The starting design was a 68-residue helical minibinder modelled against a SnoaL-like protein from Micromonosporaceae. Its second and third helices lay against the target, and its C-terminal tail reached toward the target's strands.

Target sequence: METLTADRLAIADVVNRYFMAIDSRDWDRLRGCFTDDVEGIYEGVRVAGGIDRIMAFFTGRSPVRFPLEIVDLRASMHFIGNHFAEVTGDRAVAQTYAQAHLIDRPATGPRMRTRGLRYLDELVRVDGRWLISRREHVLDWMRRDELLVAPAAAD

Starting binder sequence: SLKEYLTDKAVERMKDKLDEESLEEYAALFGKLVEANQEELDEMDEEEVEEFYEEMFILLFFQYMGIR

This is the structural model for those sequences.
């Protein structure tokens, strides 16, 4: 019988694995954090089609022709902050505060932006593992940051 | 023009998320996205344009905002 403490740790671990995966572009590990049919809502924008569609938007894969010069995201780093989970049997809800640091290269040169955000997650236990079945991304604030040293190209 | 129409729609959805400088940048990028797909858009009826617009909007929204 799983304890509440063990379930809360496992759920926090799913969120941490997601952040490690997205920042390292480990798409297999990222997919493993979600149910196949996950519902994604990002700043009120609903993404239909489950994890495959969400990942397509992360990676820019689309029937839309998307010229490379439009966006050039070089690096990202997500830091988890406050985290809370409430478990009911094989279902859970969780809230995670995060800061995301993003480096891209607009025409004016490399820049860094920082997003303060929350994930509002629903999770289900499947075969002894917790998976995110619904994710809502809420942008709370964003700021520009001066970038004195840019990372090496990650492409 | 179709480019102006679709760009204005996208900018209206983003106006509460971006400051004026970022909105100008976003508008220019959305316009480029429409231009890159103009031949395909020219072959579409109104309903198809709206569906394709939504795909364009979500794609640039994720890429420009760095949604992860």
């Amino acid at each position: 019988m799983e304890t509440l403490t063990a379930d809360r740790l496992a759920i926090a671990d799913v969120v941490n694995r997601y952040f490690m995966a997205i920042d390292s572009r480990d798409w297999d590990r990222l997919r493993g954090c979600f149910t196949d049919d996950v519902e994604g809502i990002y700043e009120g924008v609903r993404v239909a089609g489950g994890i495959d569609r969400i990942m397509a938007f992360f990676t820019g894969r689309s029937p839309v022709r998307f010229p490379l010069e439009i966006v050039d995201l070089r690096a990202s780093m997500h830091f988890i902050g406050n985290h809370f989970a409430e478990v009911t049997g094989d279902r859970a809800v969780a809230q995670t505060y995060a800061q995301a640091h993003l480096i891209d290269r607009p025409a004016t040169g490399p820049r860094m932006r920082t997003r303060g955000l929350r994930y509002l997650d629903e999770l289900v236990r499947v075969d002894g593992r917790w998976l995110i079945s619904r994710r809502e991304h809420v942008l709370d604030w964003m700021r520009r940051d001066e970038l004195l040293v840019a990372p090496a190209a990650a492409d | 023009s179709l480019k102006e129409y679709l760009t204005d729609k996208a900018v209206e959805r983003m106006k509460d998320k971006l400051d004026e400088e970022s909105l100008e940048e976003y508008a220019a990028l959305f316009g480029k996205l429409v231009e890159a797909n103009q031949e395909e858009l020219d072959e579409m009826d109104e309903e198809e344009v709206e569906e394709f617009y939504e795909e364009m909007f979500i794609l640039l929204f994720f890429q420009y905002m760095g949604i992860r």

The binder's third helix packed Ile58, Leu59, Phe61 and Phe62 against a largely hydrophobic target surface that included Tyr42, Val45, Val47 and Phe57. The second helix covered the target loop from Val64 to Ile70, and acidic binder residues paired with target Arg111 and Arg144. The tail made backbone hydrogen bonds to target Tyr18, Arg115 and Tyr119.

All structures and outcomes here were computed by a model, not measured in an assay. Each mutant was built from the best design so far, called the reference, and compared with it. Swaps always refer to binder residues.

The first mutant changed asparagine 37 to arginine and isoleucine 67 to tryptophan. Asn37 had hydrogen-bonded to the backbone of target Arg65, and Ile67 had packed on target Tyr42 and His137. The pair ranked worse. Arg37 kept the backbone bond, while Trp67 additionally reached target Glu43, Arg115 and Leu139. Crowding by the indole, or a positive charge near target Arg65, may have outweighed the wider contact.

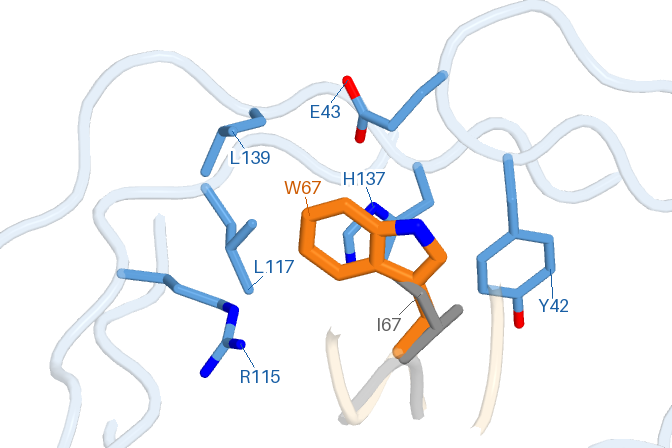
Isoleucine 67 to tryptophan near target Tyr42, Glu43, Arg115, His137 and Leu139, with the old side chain gray, the new one orange and target residues blue. In every panel, a dashed line is a polar contact in that particular model; the text follows the consensus of the predictions, so the two can differ.

Next, glutamate 21 to phenylalanine was combined with phenylalanine 52 to leucine. Glu21 had formed a salt bridge with target Arg144, and Phe52 had rested on target Val64. The swaps were predicted to be tolerated but brought no gain. Phe21 only grazed the arginine and Leu52 still met the valine, suggesting that the salt bridge was dispensable and a smaller hydrophobic group sufficed at 52.

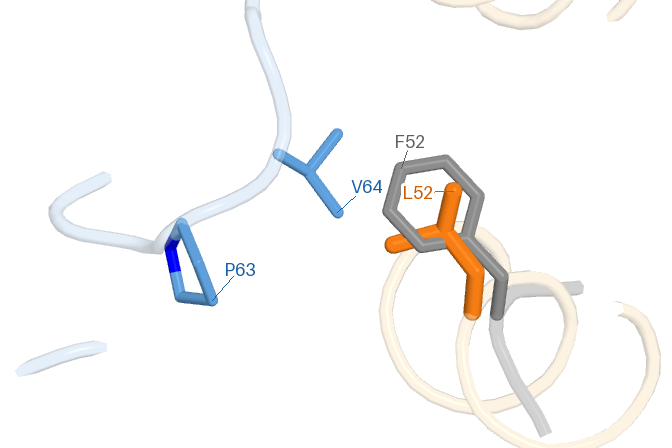
Phenylalanine 52 to leucine beside target Pro63 and Val64.

Valine 11 to alanine and glutamate 40 to valine altered two helical positions with no consistent target contact. The ranking was essentially unchanged. Neither new residue engaged the target, and the salt bridge from binder Glu21 again disappeared without evident cost.

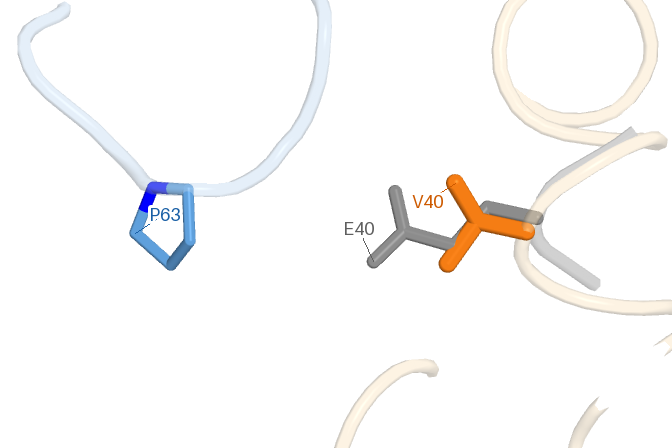
Glutamate 40 to valine near target Pro63.

Arginine 68 to glutamine changed the terminal residue, which had packed on target Ile22, Phe58 and His78 and hydrogen-bonded to the Phe58 backbone. This swap was predicted to be advantageous, and the mutant became the reference. Gln68 gave up the Phe58 contacts, kept its backbone bonds to target Tyr18 and Tyr119, and gained a hydrogen bond to target Arg25. A neutral amide probably suited that arginine better than another positive charge did. Elsewhere, binder Glu25 took over the pairing with target Arg144.

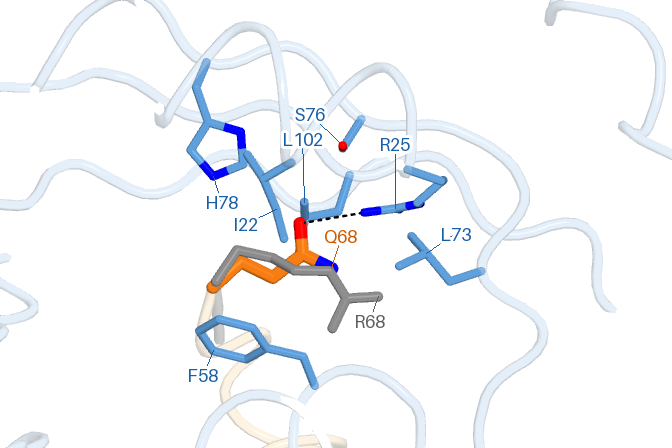
Arginine 68 to glutamine among target Ile22, Arg25, Phe58, Ser76 and His78.

Phenylalanine 61 to tyrosine added a hydroxyl to a third-helix ring that had packed on target Tyr42, Glu43 and Val45. By the model, this mutant was less likely to bind. Tyr61 hydrogen-bonded to Glu43 but lost contact with Tyr42, so accommodating the hydroxyl may have cost more in packing than it returned.

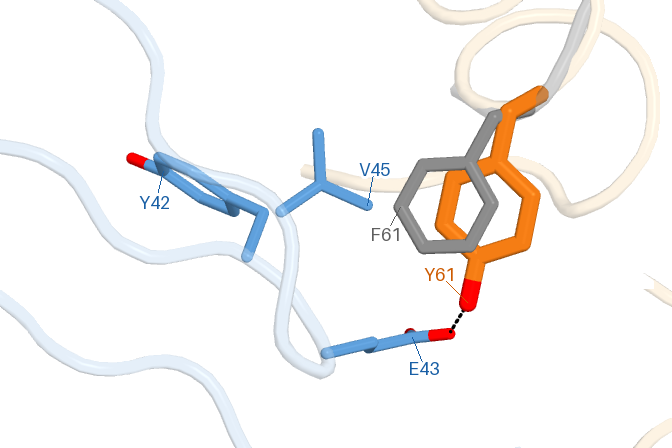
Phenylalanine 61 to tyrosine beside target Tyr42, Glu43 and Val45.

Lysine 17 to arginine was paired with asparagine 37 to phenylalanine. The old residues had hydrogen-bonded to the backbones of target Glu43 and Arg65, respectively. The mutant ranked level with the reference. Arg17 preserved its bond, whereas Phe37 lost its own and packed on target Val64 and Arg65, perhaps an even exchange.

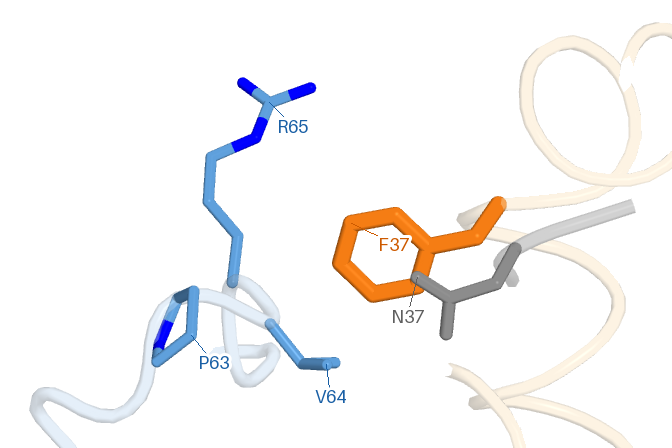
Asparagine 37 to phenylalanine beside target Pro63, Val64 and Arg65.

Another mutant carried leucine 29 to lysine and glutamine 63 to alanine. Leu29 had packed on target Ile70, while Gln63 had touched target Phe66 and hydrogen-bonded to the backbone of target Phe57. The result was a predicted gain, and both swaps entered the reference. Lys29 still packed on Ile70 and also bonded to its backbone. Ala63 sat against target Phe66 and Val71, retaining a backbone bond to target Arg113. The added bond or the small nonpolar side chain could each have helped, but they were not tested separately.

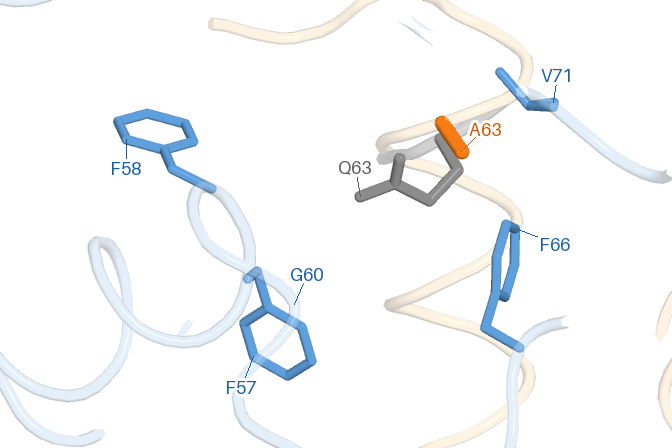
Glutamine 63 to alanine among target Phe57, Phe58, Phe66 and Val71.

Phenylalanine 62 to isoleucine replaced a ring that had lain among target Tyr42, Val47, Phe57 and Phe58. The swap was expected to hurt binding. Ile62 reached only Phe57, suggesting that a shorter, branched side chain could not fill this aromatic pocket.

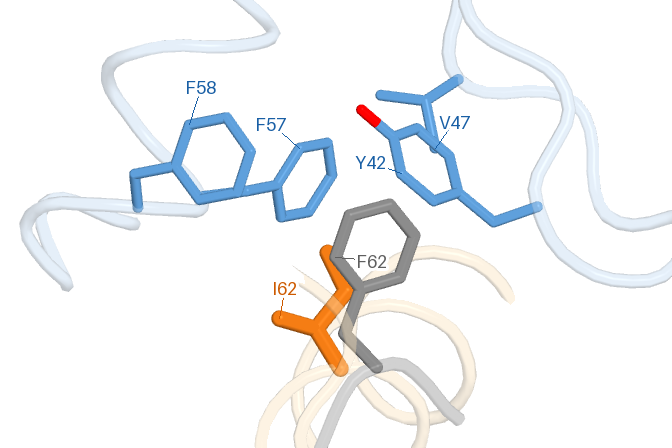
Phenylalanine 62 to isoleucine among target Tyr42, Val47, Phe57 and Phe58.

Glutamate 25 to leucine and glutamate 55 to threonine changed the salt-bridge partners of target Arg144 and Arg53, respectively. Together they gave a predicted loss. Leu25 had no stable contact, while Thr55 hydrogen-bonded to Arg53 and still packed on target Phe57 and Val64. Losing charge pairing was a likely cause, although the cost could not be divided between the sites.

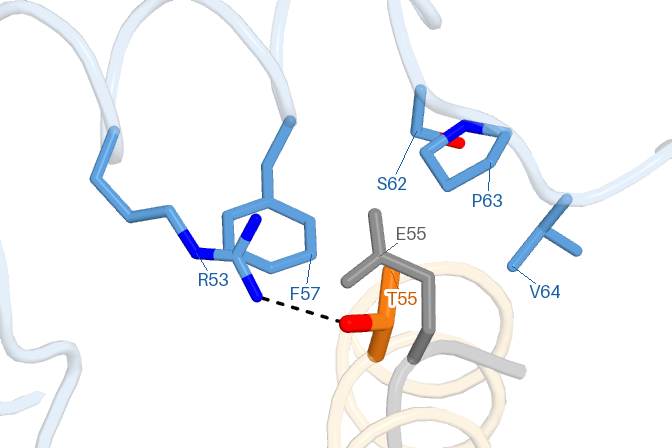
Glutamate 55 to threonine near target Arg53, Phe57, Ser62 and Val64.

Glutamate 39 to aspartate shortened a second-helix side chain that had made no lasting contact with the target. The model found no appreciable difference. Asp39 kept the charge and likewise stayed clear of the interface.

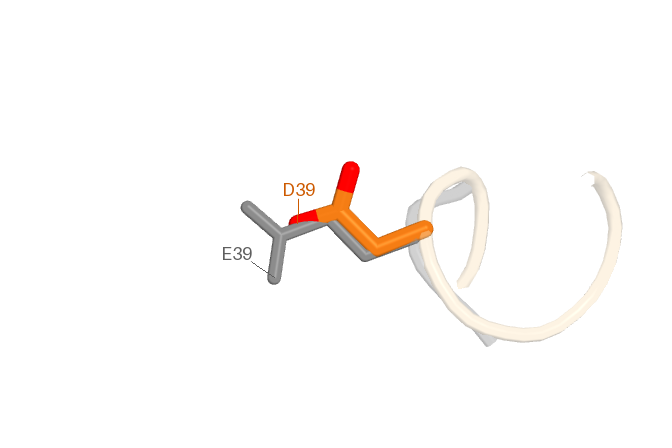
Glutamate 39 to aspartate, with no target residue close enough to be drawn.

Glutamate 25 to arginine was then combined with asparagine 37 to histidine. Glu25 had paired with target Arg144, and Asn37 had bonded to the backbone of target Arg65. The mutant ranked far worse. His37 retained that bond, but the binder's new Arg25 brought a positive charge close to Arg144, and binder Lys29 and Lys32 lost contact with target Ile70. Repulsion was the more plausible explanation, though neither swap was isolated.

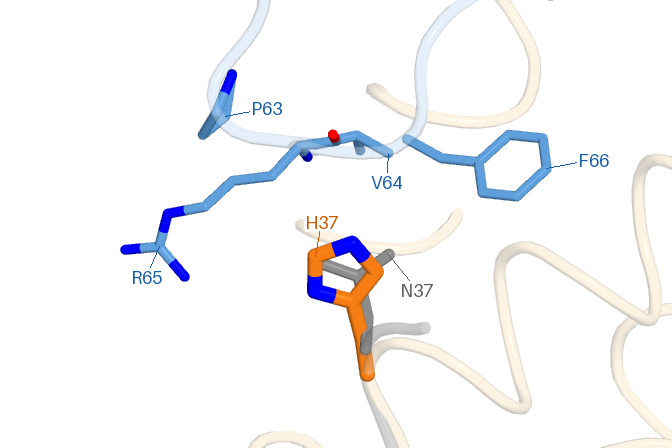
Asparagine 37 to histidine near target Val64, Arg65 and Phe66, with the old binder laid onto the new pose.

Methionine 56 to arginine and phenylalanine 61 to leucine both fell in the third helix. Met56 had packed on target Val64, and Phe61 on target Tyr42, Glu43 and Val45. The combination was predicted to be severely damaging. Arg56 added contact with target Phe66 and a bond to the backbone of target Arg65, but Leu61 touched only Glu43. The lost aromatic packing and a charge placed against hydrophobic loop residues may both have contributed.

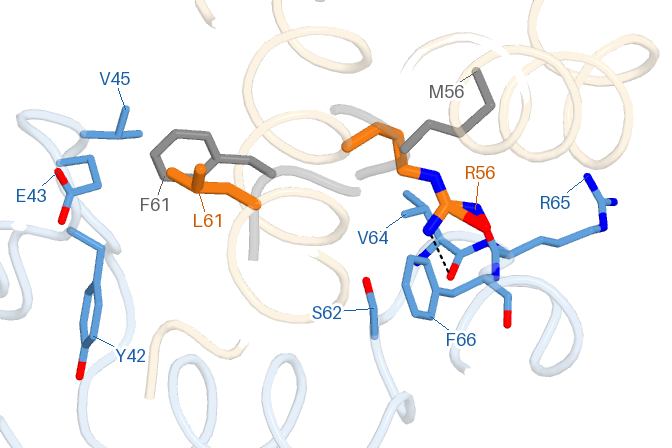
Phenylalanine 61 to leucine and methionine 56 to arginine, with target Tyr42, Glu43, Val45, Val64, Arg65 and Phe66.

Leucine 59 to alanine trimmed a side chain that had packed on target Phe57, Val64 and Phe66. The swap was predicted to be tolerated, and the reference stayed as it was. Ala59 touched the same residues, so the helix apparently lay close enough for a methyl group to serve.

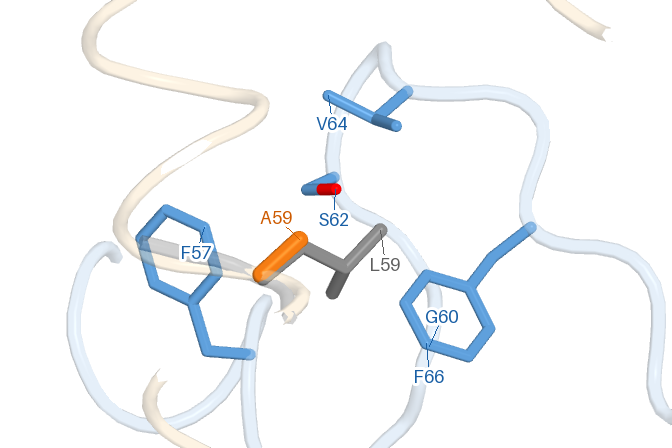
Leucine 59 to alanine among target Phe57, Val64 and Phe66.

Glutamate 40 to leucine was tested with phenylalanine 57 to leucine. In this reference, Glu40 had formed a salt bridge with target Arg65, and binder Phe57 had only brushed target Val45. The pair was expected to hurt. Leu40 merely grazed target Pro63, and Leu57 remained marginal to Val45. The lost bridge may have mattered, since the earlier, tolerated valine at 40 had displaced no such contact, but the swap at 57 could also have been responsible.

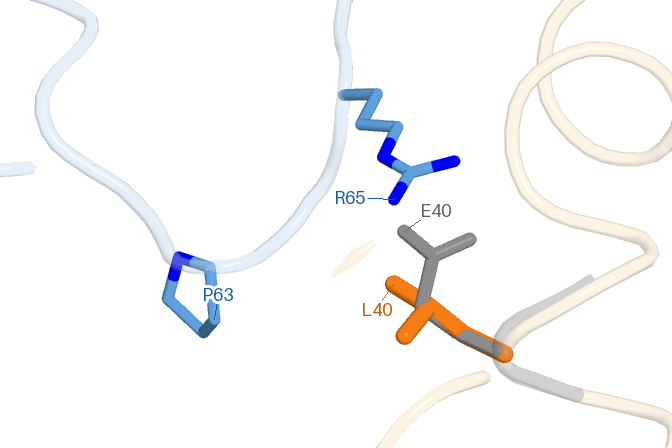
Glutamate 40 to leucine near target Pro63 and Arg65, with the old binder laid onto the new pose.

Glutamate 55 to aspartate was combined with leucine 59 to alanine. Glu55 had paired with target Arg53 and touched target Phe57, Ser62 and Val64, while Leu59 had packed one helical turn away. By the model, this mutant was more likely to bind, and it became the reference. Asp55 kept the salt bridge and the Phe57 contact, Ala59 kept its partners, and binder Phe57 and Ile58 gained packing on target Val45 and Val47, respectively. Because Ala59 alone had been neutral, the gain pointed to Asp55, by itself or in concert with the alanine. Shorter side chains may have let the helix settle more snugly.

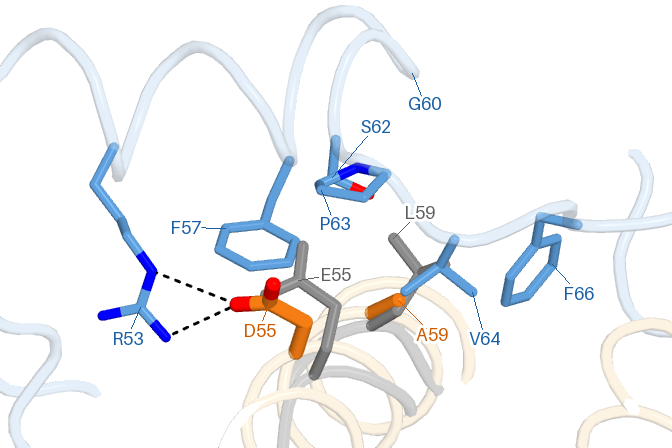
Glutamate 55 to aspartate and leucine 59 to alanine, with target Arg53, Phe57, Ser62, Val64 and Phe66.

Phenylalanine 61 to tyrosine was tried on this new reference, where the ring had still packed on target Tyr42, Glu43 and Val45. The predicted loss was large. Tyr61 touched only Glu43 and made no hydrogen bond, while binder Ile58 lost target Val47. The hydroxyl again appeared to disturb the ring's fit, this time without polar compensation.

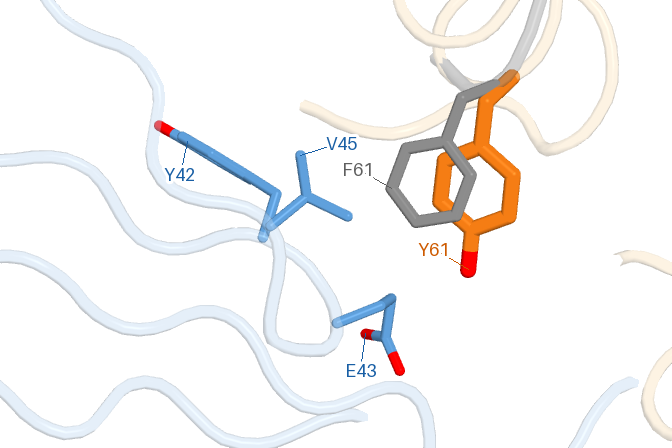
Phenylalanine 61 to tyrosine in the updated reference, beside target Tyr42, Glu43 and Val45.

Alanine 63 to methionine was paired with glutamine 68 to leucine. Ala63 had sat against target Phe66 and Val71, and the Gln68 side chain had hydrogen-bonded to target Arg25 and Ser76. The model rated the mutant much less likely to bind. Met63 lost Val71 and the backbone bond to target Arg113. Leu68 gained packing on target Phe58 and His78 but could not make the side-chain bonds. Excess bulk at 63, unsatisfied polar groups around 68, or both could have explained the result.

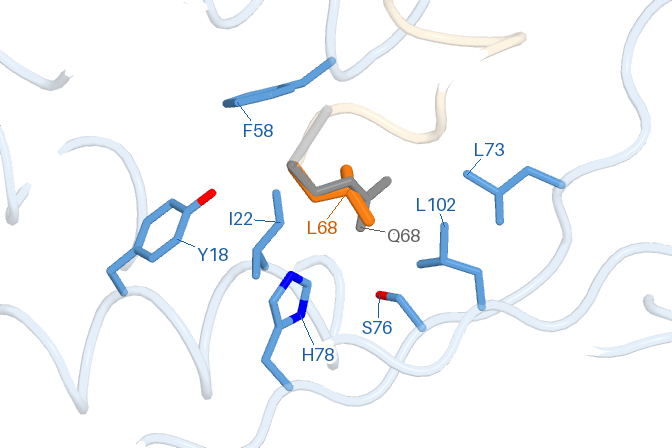
Glutamine 68 to leucine among target Tyr18, Ile22, Phe58, Ser76 and His78.

Phenylalanine 57 to valine was combined with tyrosine 64 to phenylalanine. Binder Phe57 had packed on target Val45, and Tyr64 had bonded through its backbone to target Arg113. These swaps were expected to hurt substantially. Val57 scarcely reached Val45, Phe64 kept the backbone bond, and binder Phe62 lost target Val47. Looser packing of the third helix may have contributed, but the contacts did not explain so large a drop.

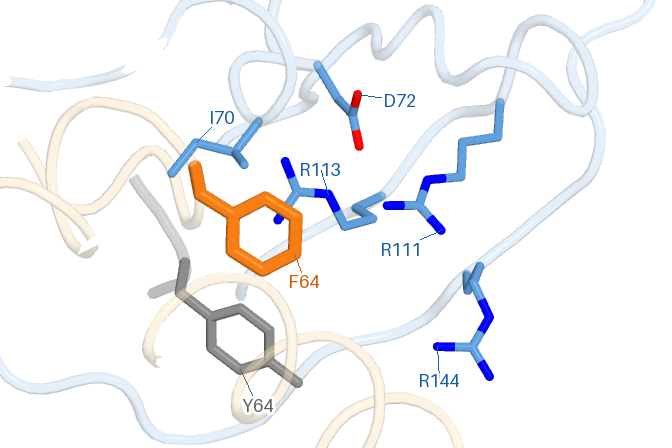
Tyrosine 64 to phenylalanine near target Ile70, Asp72, Arg111, Arg113 and Arg144.

The best design overall carried five swaps: leucine 29 to lysine, glutamate 55 to aspartate, leucine 59 to alanine, glutamine 63 to alanine and arginine 68 to glutamine. It ranked far better than the starting design, and its interface was predicted with confidence.

Final binder sequence: SLKEYLTDKAVERMKDKLDEESLEEYAAKFGKLVEANQEELDEMDEEEVEEFYEDMFIALFFAYMGIQ

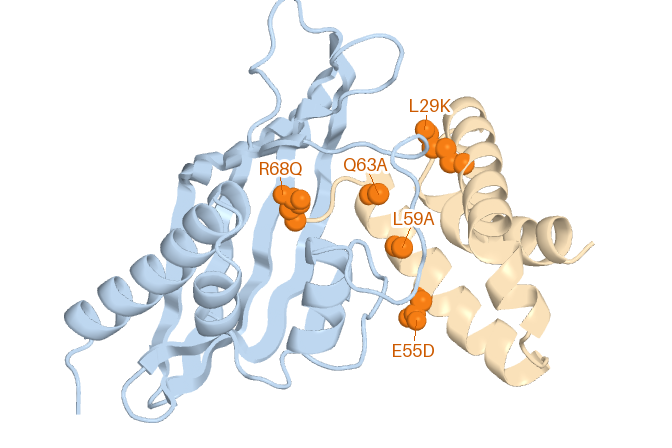
The whole final complex, with the target pale blue, the binder pale orange and side chains that differ from the start as orange spheres.

Overall, the predictions favored an interface carried by the binder's third helix and tail. Phenylalanine was preferred at binder positions 61 and 62, covering target Tyr42, Val45, Val47, Phe57 and Phe58, and tyrosine at 61 or isoleucine at 62 were choices to avoid. Small residues suited the face toward target Val64, Phe66 and Val71, where alanine sufficed at 59 and accompanied a gain at 63. At binder position 68, the model favored a neutral polar side chain able to bond to target Arg25 and Ser76.

Around this core, the predictions favored acids at binder positions 25 and 55, facing target Arg144 and Arg53, with aspartate preferred at 55 alongside Ala59. Lysine at 29 fitted against target Ile70. Evidence from paired swaps argued, less firmly, for keeping binder Glu40, Met56, Phe57, Tyr64 and Ile67, and against placing positive charge beside the target's arginines or adding bulk at 63 and 67.